The target is bacterial TsaB, the type 1 dimerization subunit of the tRNA (adenosine(37)-N6)-threonylcarbamoyltransferase complex.

Target sequence: MRSCVTYHLPSMLTLGVDTSESLGGVALYDEGRLAETRMMDTPLAHAERLFPLIETILETCAVDKSQVELVSINQGPGSFTGLRIGLAAMKGFCQSLDVPLIGVDGTAVYRQLVEEHQRVCVVLISRRDLYYVRWFGGSRPKGPTVVMREAELVDRLSHEERELCLVGSGAPRLGDQLRPWQHIRIAPEACNQPSPLAIAQWGSKNYVADQLYSVEPLYVEPLLIGGKAA

Starting minibinder sequence: MSLDDFVELLIQFFFYFRFFGGDTKQLLEVLKNLEEELESLLEEPDDDDDDDDDDEDRDEYIKLAKELLKYMAKYLKKKEKKEKD

Computed backbone of the complex, before any changes:
């Protein structure tokens, strides 16, 4: 028996990037060999902080930039400015090093941080009193990501009759208003923060083709409705 | 070109050259041109948006563009020195 089995395994050294929320970060992942994360210690400010973060994780892991085989980036929903910064940066990175780039739907990643058998509502802060919201049964979404006002969302959740777990940056924010509802629970705090490692893992497992020239921020209302309602 | 589009291109351009290893002296000249383009964009009237919410977003983009250009200039000059040593 030869070790030719490795030719069929999708083991790619992957740089995961998440700039969708205020606490962003990067990760280096290679299944069975490497799983390292670097998070910003302050809210995401500017692209200049992303440079040293990437350099630091590569240096710490003793990885040369040319060894990166895939970049997996959270394409949204999330901070419009943060998504554009991260995506533009990684397009430049991937172009310069001839590395494929794949976008990852952040709602799917947050869903994976909660046990598969649970019904989940991913709730991400947008701006003002708006949230990006997506419902999941098992691992599959029950519909598209939508934008809801806080009052709308709380009202909709108040009519929920089955067990439901809330996860995402907006989930703790709603927790005080929903605390009396015994069938709704908030995921542990660790699950409600960005996970660049989860982004990298998802990308490495789900990679099909380079998206460098096609990947764009996920615009919930313009992209989901704009293709139909512009 | 909108300010948003300019900032996106600026970021992509700098990341490309940061990892490509090209001629840093030429990149510094390009950076000066980008700084001039930003100033030109700031002198143009807004796209007929009088919404105060858009003013906060525009100010954020202006700040981002200025900080990024400053960082790039500093980085490229530091890289230029290393290439001479």
């Amino acid at each position: 028996m030869r070790s030719c089995v490795t030719y069929h395994l999708p083991s790619m050294l992957t740089l995961g990037v998440d700039t969708s929320e205020s606490l962003g970060g990067v990760a280096l992942y290679d299944e069975g060999r490497l799983a390292e994360t670097r998070m910003m210690d302050t809210p995401l400010a500017h692209a200049e902080r992303l440079f040293p973060l990437i350099e630091t994780i590569l240096e710490t892991c003793a990885v040369d930039k040319s060894q990166v085989e895939l970049v997996s980036i959270n394409q949204g929903p999330g901070s419009f400015t943060g998504l554009r910064i991260g995506l533009a940066a990684m397009k430049g990175f991937c172009q310069s090093l001839d590395v494929p780039l794949i976008g990852v739907d952040g709602t799917a990643v947050y869903r994976q941080l909660v046990e598969e058998h649970q019904r989940v509502c991913v709730v991400l802060i947008s701006r003002r009193d708006l949230y990006y919201v997506r419902w999941f049964g098992g691992s599959r979404p029950k519909g598209p990501t939508v934008v809801m006002r806080e009052a709308e969302l709380v009202d909709r959740l108040s009519h929920e009759e089955r067990e439901l777990c809330l996860v995402g940056s907006g989930a703790p924010r709603l927790g005080d208003q929903l605390r009396p509802w015994q069938h709704i629970r908030i995921a542990p705090e660790a699950c409600n923060q960005p996970s660049p490692l989860a982004i990298a893992q998802w990308g490495s497992k789900n990679y099909v083709a380079d998206q460098l020239y096609s990947v764009e921020p996920l615009y919930v209302e313009p992209l989901l409705i704009g293709g139909k309602a512009a | 070109m909108s300010l948003d589009d300019f900032v996106e291109l600026l970021i992509q351009f700098f990341f490309y050259f940061r990892f490509f290893g090209g001629d840093t002296k030429q990149l510094l000249e390009v950076l000066k041109n980008l700084e001039e383009e930003l100033e030109s964009l700031l002198e143009e009237p807004d796209d007929d948006d009088d919404d105060d919410d858009d003013d906060e977003d525009r100010d954020e983009y202006i700040k981002l563009a200025k900080e990024l250009l400053k960082y790039m200039a500093k980085y490229l000059k530091k890289k230029e020195k290393k290439e001479k040593d």

All structures and binding outcomes described here are computed predictions, and none has been tested by experiment.

## Design 1: E8Y, Y16N, Y61H

The substitutions E8Y, Y16N and Y61H weaken predicted affinity for the target. In the starting binder, Glu8 forms a salt bridge with target Arg84, and Tyr61 hydrogen-bonds to the same arginine. Binder Tyr16 lies against target Gly92, Gln95 and Ser96.

The variant cannot be placed reliably on the target, so its contacts are unknown. Losing a charge and a broad aromatic surface could both matter, but their effects cannot be separated. The starting sequence remains the working design.

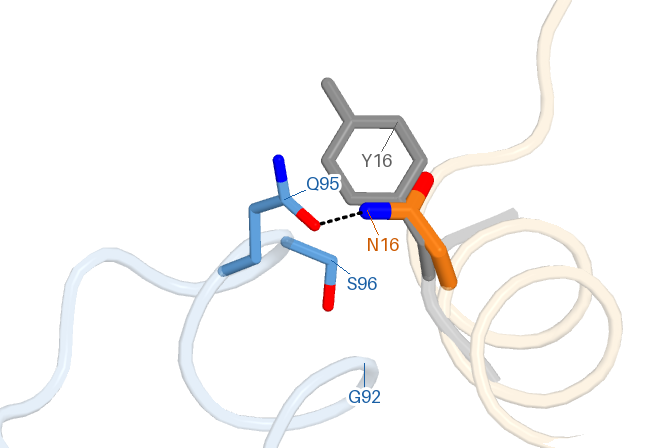
Y16N beside target Gly92, Gln95 and Ser96, with the old side chain in gray, the new one in orange and target residues in blue. Dashes in these pictures mark polar contacts in a single prediction; a bond that most other predictions lack is treated as absent in the text.

## Design 2: F15W, D57Q, Y61N

Carrying F15W, D57Q and Y61N, the binder is predicted to bind worse than the working design. Its Phe15 normally sits among target Leu50, Phe51, Ala89, Met90 and Gly92, a largely nonpolar patch. Binder Asp57 has no persistent contact, while Tyr61 supplies its hydrogen bond to target Arg84.

Again, no dependable model of the complex emerges. Tryptophan may be too bulky for the patch, although this design and the previous one also share the loss of Tyr61. The substitutions are dropped.

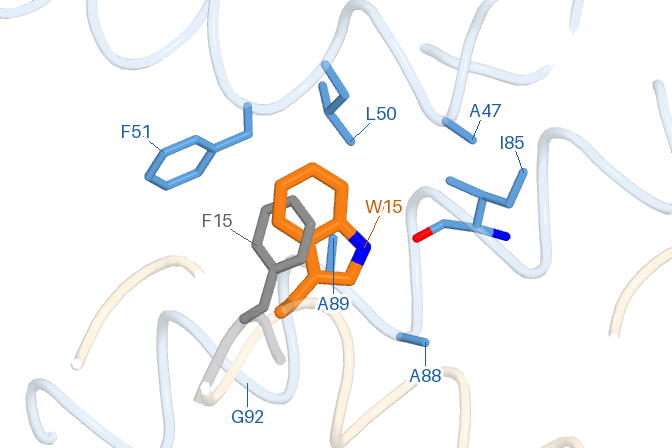
F15W among target Ala47, Leu50, Phe51, Ile85, Ala88, Ala89 and Gly92.

## Design 3: L64I

Introducing L64I increases the binder's predicted affinity. Leu64, in the binder's third helix, touches target His46 and Ile85, whereas isoleucine keeps only the Ile85 contact in this model.

The contacts alone do not explain the gain. Isoleucine is equally large but branches closer to the backbone, and that shape may fit better against the target's nonpolar Ile85. L64I enters the working design.

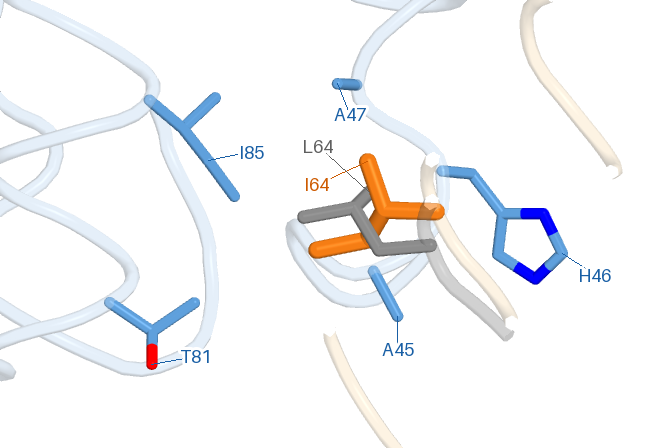
L64I near target Ala45, His46, Ala47, Thr81 and Ile85.

## Design 4: F19Y, F20K, E36K

Together, F19Y, F20K and E36K are expected to strengthen the complex. In the binder's first helix, Phe19 rests against target Ile54, Lys65, Phe93 and Leu97. Tyr19 exchanges the Ile54 contact for Phe51 and adds a hydrogen bond to target Glu55, while binder Arg18 loses its salt bridge to that glutamate.

Binder Lys20 touches target Ser96 just as Phe20 does, and position 36 in the second helix stays clear of the target. Tyrosine plausibly suits a nonpolar patch with a charged rim, but the gain belongs to the group. All three substitutions are carried forward.

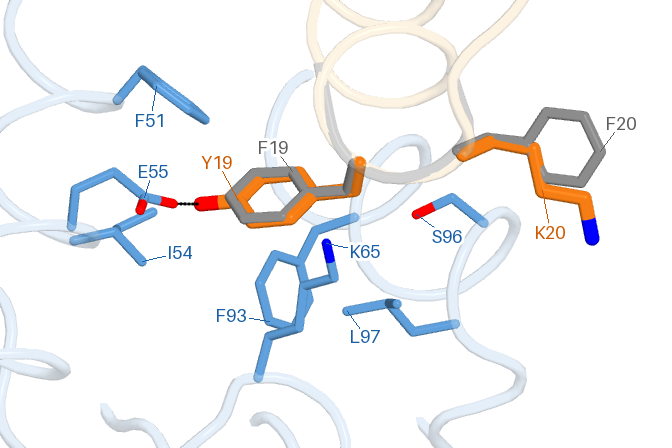
F19Y and F20K with target Phe51, Ile54, Glu55, Lys65, Phe93, Ser96 and Leu97.

## Design 5: D4L, K20Y, E60Q

The combination of D4L, K20Y and E60Q lowers predicted affinity. Binder Leu4 replaces the salt bridge between Asp4 and target Arg84 with packing against Phe80 and Arg84. Binder Tyr20 makes a backbone hydrogen bond with target Ser96, where Lys20 simply packs. At binder position 60, glutamate's contact with target Thr81 gives way to glutamine's glancing approach to Ala45 and Thr81.

The new interactions apparently fail to repay what is lost, though no single cause is established. The working design stays as it is.

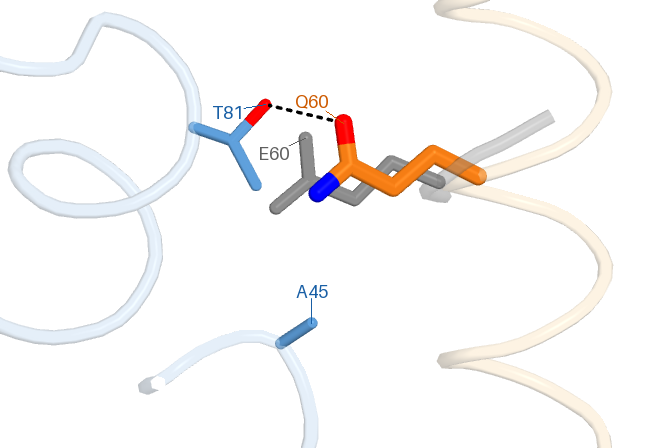
E60Q beside target Ala45 and Thr81.

## Design 6: E8D

With E8D, the binder is predicted to bind about as well as the working design. Its Glu8 both lies against target Arg84 and pairs with its charge. The shorter aspartate keeps the salt bridge but gives up the packing, which suggests that the extra methylene contributes little. Glu8 is retained.

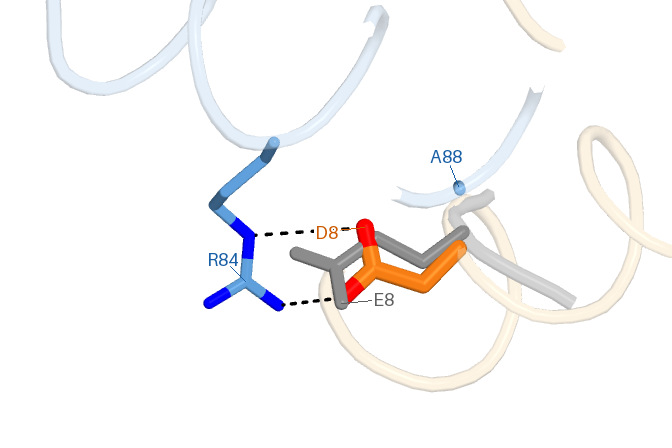
E8D near target Arg84 and Ala88.

## Design 7: D53E

Introducing D53E leaves predicted affinity essentially unchanged. Binder Asp53, in an acidic stretch of the third helix, forms salt bridges with target Arg127 and Arg128, and glutamate does the same. These long, flexible arginines can probably accommodate either acid. The substitution is not adopted.

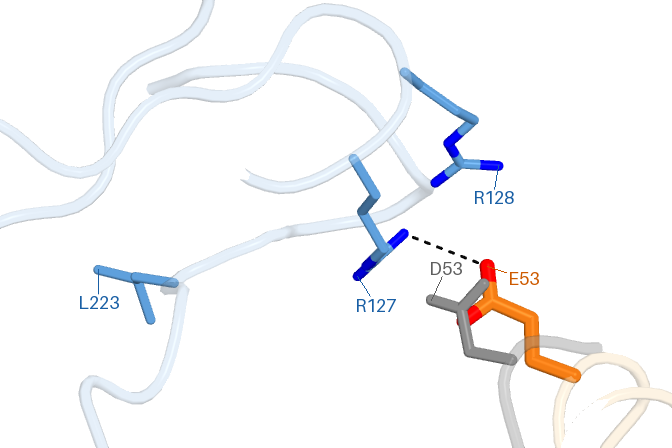
D53E with target Arg127, Arg128 and Leu223.

## Design 8: E8S, D57E, E60D

E8S, D57E and E60D are expected to leave the complex about as stable as before. Binder Ser8 hydrogen-bonds to target Arg84 in place of glutamate's salt bridge and packing. Binder Glu57 forms a hydrogen bond with target Thr81, which Asp57 only grazes, while shortening binder Glu60 to aspartate removes its contact with that threonine.

Gains and losses may cancel here. In this setting, at least, position 8 can do without a negative charge. None of these substitutions is kept.

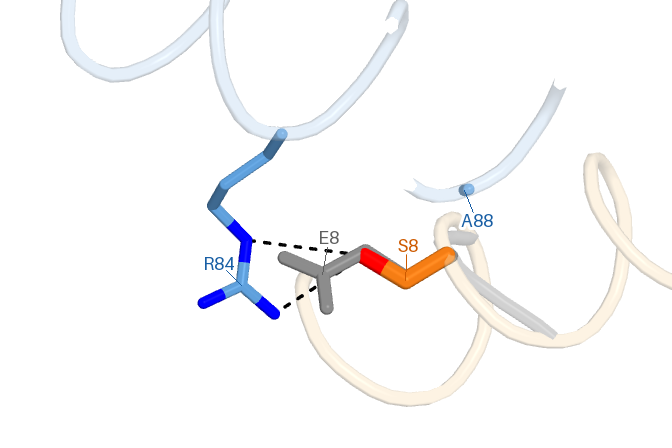
E8S near target Arg84 and Ala88.

## Design 9: K63L, I64D, Y71N

K63L, I64D and Y71N sharply weaken predicted affinity. In the working design's model, binder Lys63 touches target His46, and Ile64 lies against target Ala45 and Ile85. Neither replacement holds a lasting contact. Binder Asn71 scarcely reaches target Glu48, against which Tyr71 packs.

Binder Leu68 also leaves Glu48, as does Glu67, whose like charge is normally close by. Binder Asp4 gains packing against target Arg84, but much of the third helix has disengaged. Placing a charge opposite nonpolar Ile85 is a plausible cause, alongside the loss of the tyrosine ring. The design is set aside.

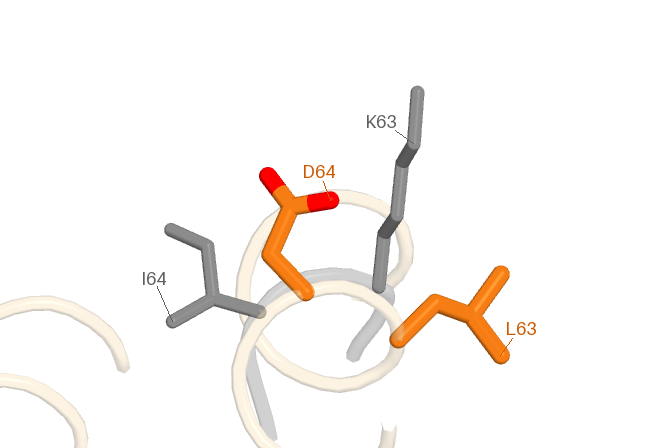
I64D and K63L, with the old binder laid onto the new pose and no target residue close enough to be drawn.

## Design 10: F15Y

Carrying F15Y, the binder has much the same predicted affinity as the working design. Tyr15 preserves phenylalanine's contacts with target Leu50, Phe51, Ala89 and Gly92, loses Met90, and hydrogen-bonds to the target backbone at Ala47 and Phe51. Elsewhere, binder Phe14 meets target Glu48, and binder Glu67 meets target His46.

A buried hydroxyl must give up its bonds to water, which may offset the new hydrogen bonds. Phe15 stays.

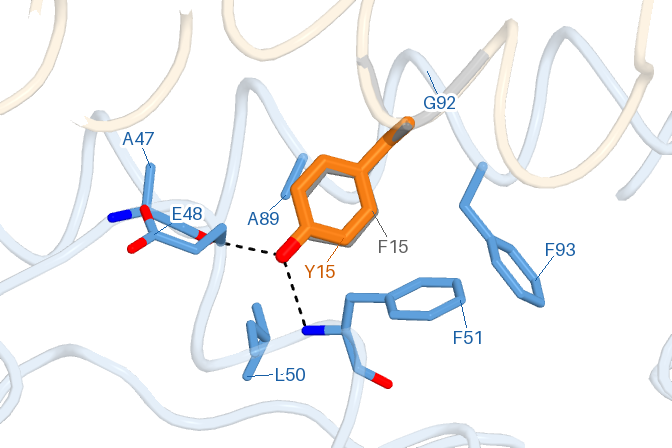
F15Y among target Ala47, Glu48, Leu50, Phe51, Ala89, Gly92 and Phe93.

## Design 11: Q12N, Y16F, D57E

Introducing Q12N, Y16F and D57E makes little difference to predicted affinity. Binder Asn12 keeps glutamine's hydrogen bond to target Gln95 and trades packing against Lys91 for a hydrogen bond to the Ala88 backbone. Binder Glu57 only skims target Phe80 and Thr81, much as Asp57 skims Thr81.

Binder Phe16 covers target Gly92, Gln95 and Ser96 just as tyrosine does, suggesting that the ring matters more than its hydroxyl. Glycine, having no side chain, leaves room for a flat ring to approach the target helix. The working design is unchanged.

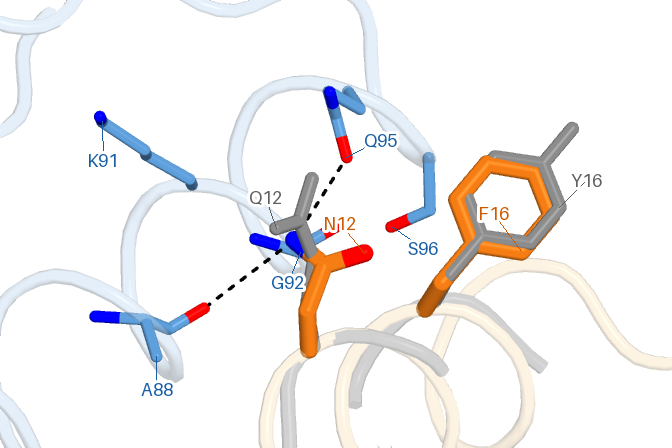
Y16F and Q12N along target Ala88, Lys91, Gly92, Gln95 and Ser96.

## Design 12: F15L, E60G, Y71Q

F15L, E60G and Y71Q are expected to weaken the complex greatly. Binder Leu15 still reaches target Ala89 and Gly92 but loses phenylalanine's contacts with Leu50, Phe51 and Met90. Binder Gly60 loses target Thr81, and Gln71 only brushes target Glu48, from which binder Leu68 also separates. Binder Arg18 regains its salt bridge to target Glu55 as Tyr19 loses its hydrogen bond there.

Leucine probably underfills the nonpolar patch, while glycine may destabilize the third helix. With the ring at position 71 also gone, the loss cannot be assigned to one site. All three are discarded.

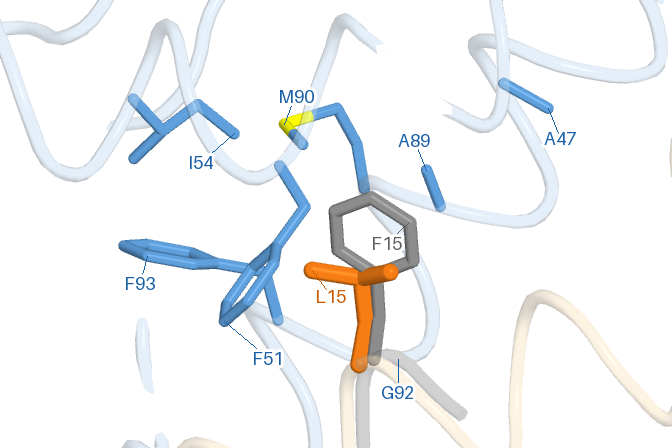
F15L among target Ala47, Phe51, Ile54, Ala89, Met90, Gly92 and Phe93.

## Design 13: E60P, K63R, L68A

E60P, K63R and L68A reduce predicted affinity substantially. The binder's Glu60, Lys63 and Leu68 contact target Thr81, His46 and Glu48, respectively, and none of the replacements maintains its contact. Binder Tyr71 also leaves Glu48, although Tyr61 now touches target Ile85.

Proline lacks the backbone amide hydrogen needed within a helix, and alanine removes most of leucine's packing surface. Either could unsettle the third helix on the target. These substitutions are not carried forward.

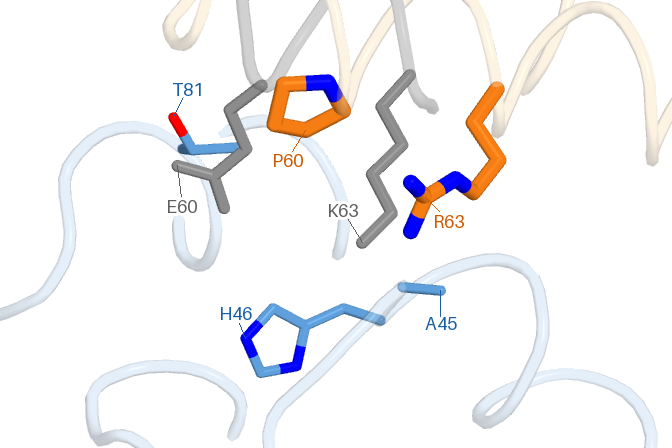
K63R and E60P near target Ala45, His46 and Thr81.

## Design 14: D4M, D54E, L68F

With D4M, D54E and L68F, the binder is predicted to bind much like the working design. Its Met4 gives up aspartate's salt bridge and only grazes target Arg84, while position 54 has no stable contact as either acid. Binder Phe68 retains leucine's contact with target Glu48 and adds Ala47.

Position 68 thus appears to have room for a larger nonpolar residue, and the Asp4 salt bridge seems dispensable in this combination. The working design stands.

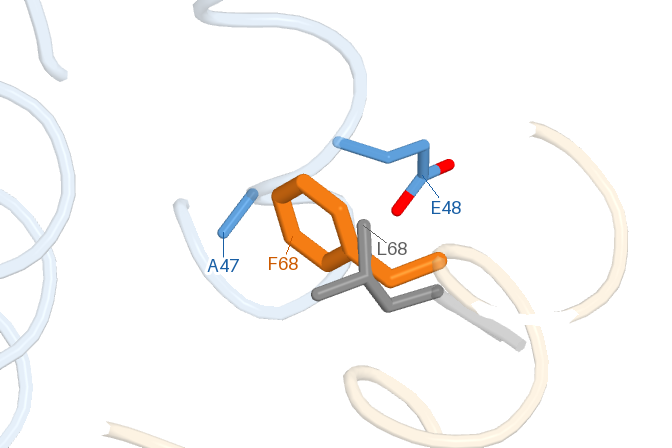
L68F against target Ala47 and Glu48.

## Design 15: D4M, D57L, E67D

Introducing D4M, D57L and E67D raises predicted affinity. Binder Met4 again forfeits the salt bridge to target Arg84, this time lightly touching Phe80. Binder Leu57 settles against target Phe80, a nonpolar pairing that replaces aspartate's slight contact with Thr81. Binder Asp67 exchanges glutamate's packing against target Glu48 for a hydrogen bond to His46, although it remains near Glu48's like charge.

Elsewhere in the binder, Glu60 gains a hydrogen bond to target Thr81, and Met72 meets target Phe51. Binder Arg18 recovers its salt bridge with target Glu55 as the Tyr19 hydrogen bond disappears. Since D4M also occurs in a design with no net gain, Leu57 and Asp67 are the likelier contributors, but neither is isolated. All three are kept.

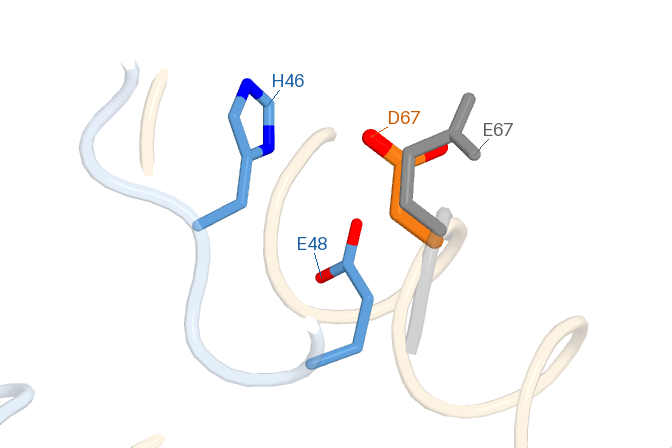
E67D beside target His46 and Glu48.

## What the predictions favor

Design 15 is the best overall, with a confidently modelled interface and far better predicted binding than the starting binder. It carries D4M, F19Y, F20K, E36K, D57L, L64I and E67D.

Final sequence: MSLMDFVELLIQFFFYFRYKGGDTKQLLEVLKNLEKELESLLEEPDDDDDDDDDDELRDEYIKIAKDLLKYMAKYLKKKEKKEKD

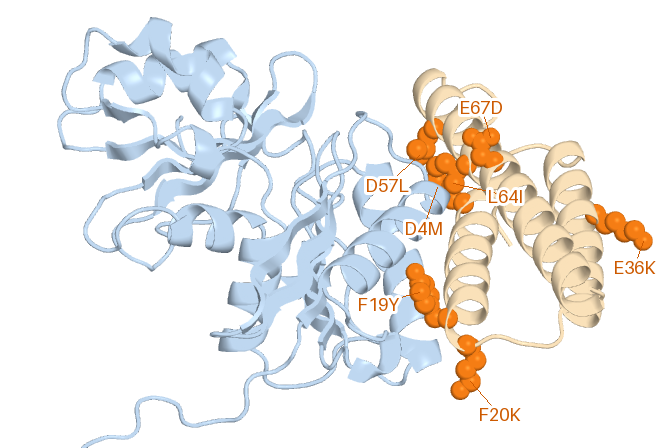
The whole final complex, with the target in pale blue, the binder in pale orange and side chains that differ from the start as orange spheres.

On the binder's first helix, the predictions favor a nonpolar and aromatic center. Ile11 lies against target Ala47, Ile85, Ala88 and Ala89. Position 15 takes phenylalanine or tyrosine against target Leu50 and Phe51, position 16 takes either ring over target Gly92, and Tyr19 covers target Phe93 and Leu97. The polar partners look more adaptable: position 8 accepts either acid, or serine in combination, opposite target Arg84, and position 12 accepts either amide opposite target Gln95. Target Glu55 pairs with binder Arg18 or Tyr19.

On the third helix, the favored arrangement places Leu57 against target Phe80, Ile64 against Ile85, Glu60 at Thr81 and Asp67 at His46. Bulky side chains at binder positions 68 and 71 lie against target Glu48, and that packing is lost or faint in every design with a large predicted drop.

The predictions argue against leucine or tryptophan at binder position 15, a charge at 64, glycine or proline at 60, alanine at 68, and amides in place of Tyr16, Tyr61 or Tyr71. Each of these appears only alongside other substitutions, so its individual cost remains an inference.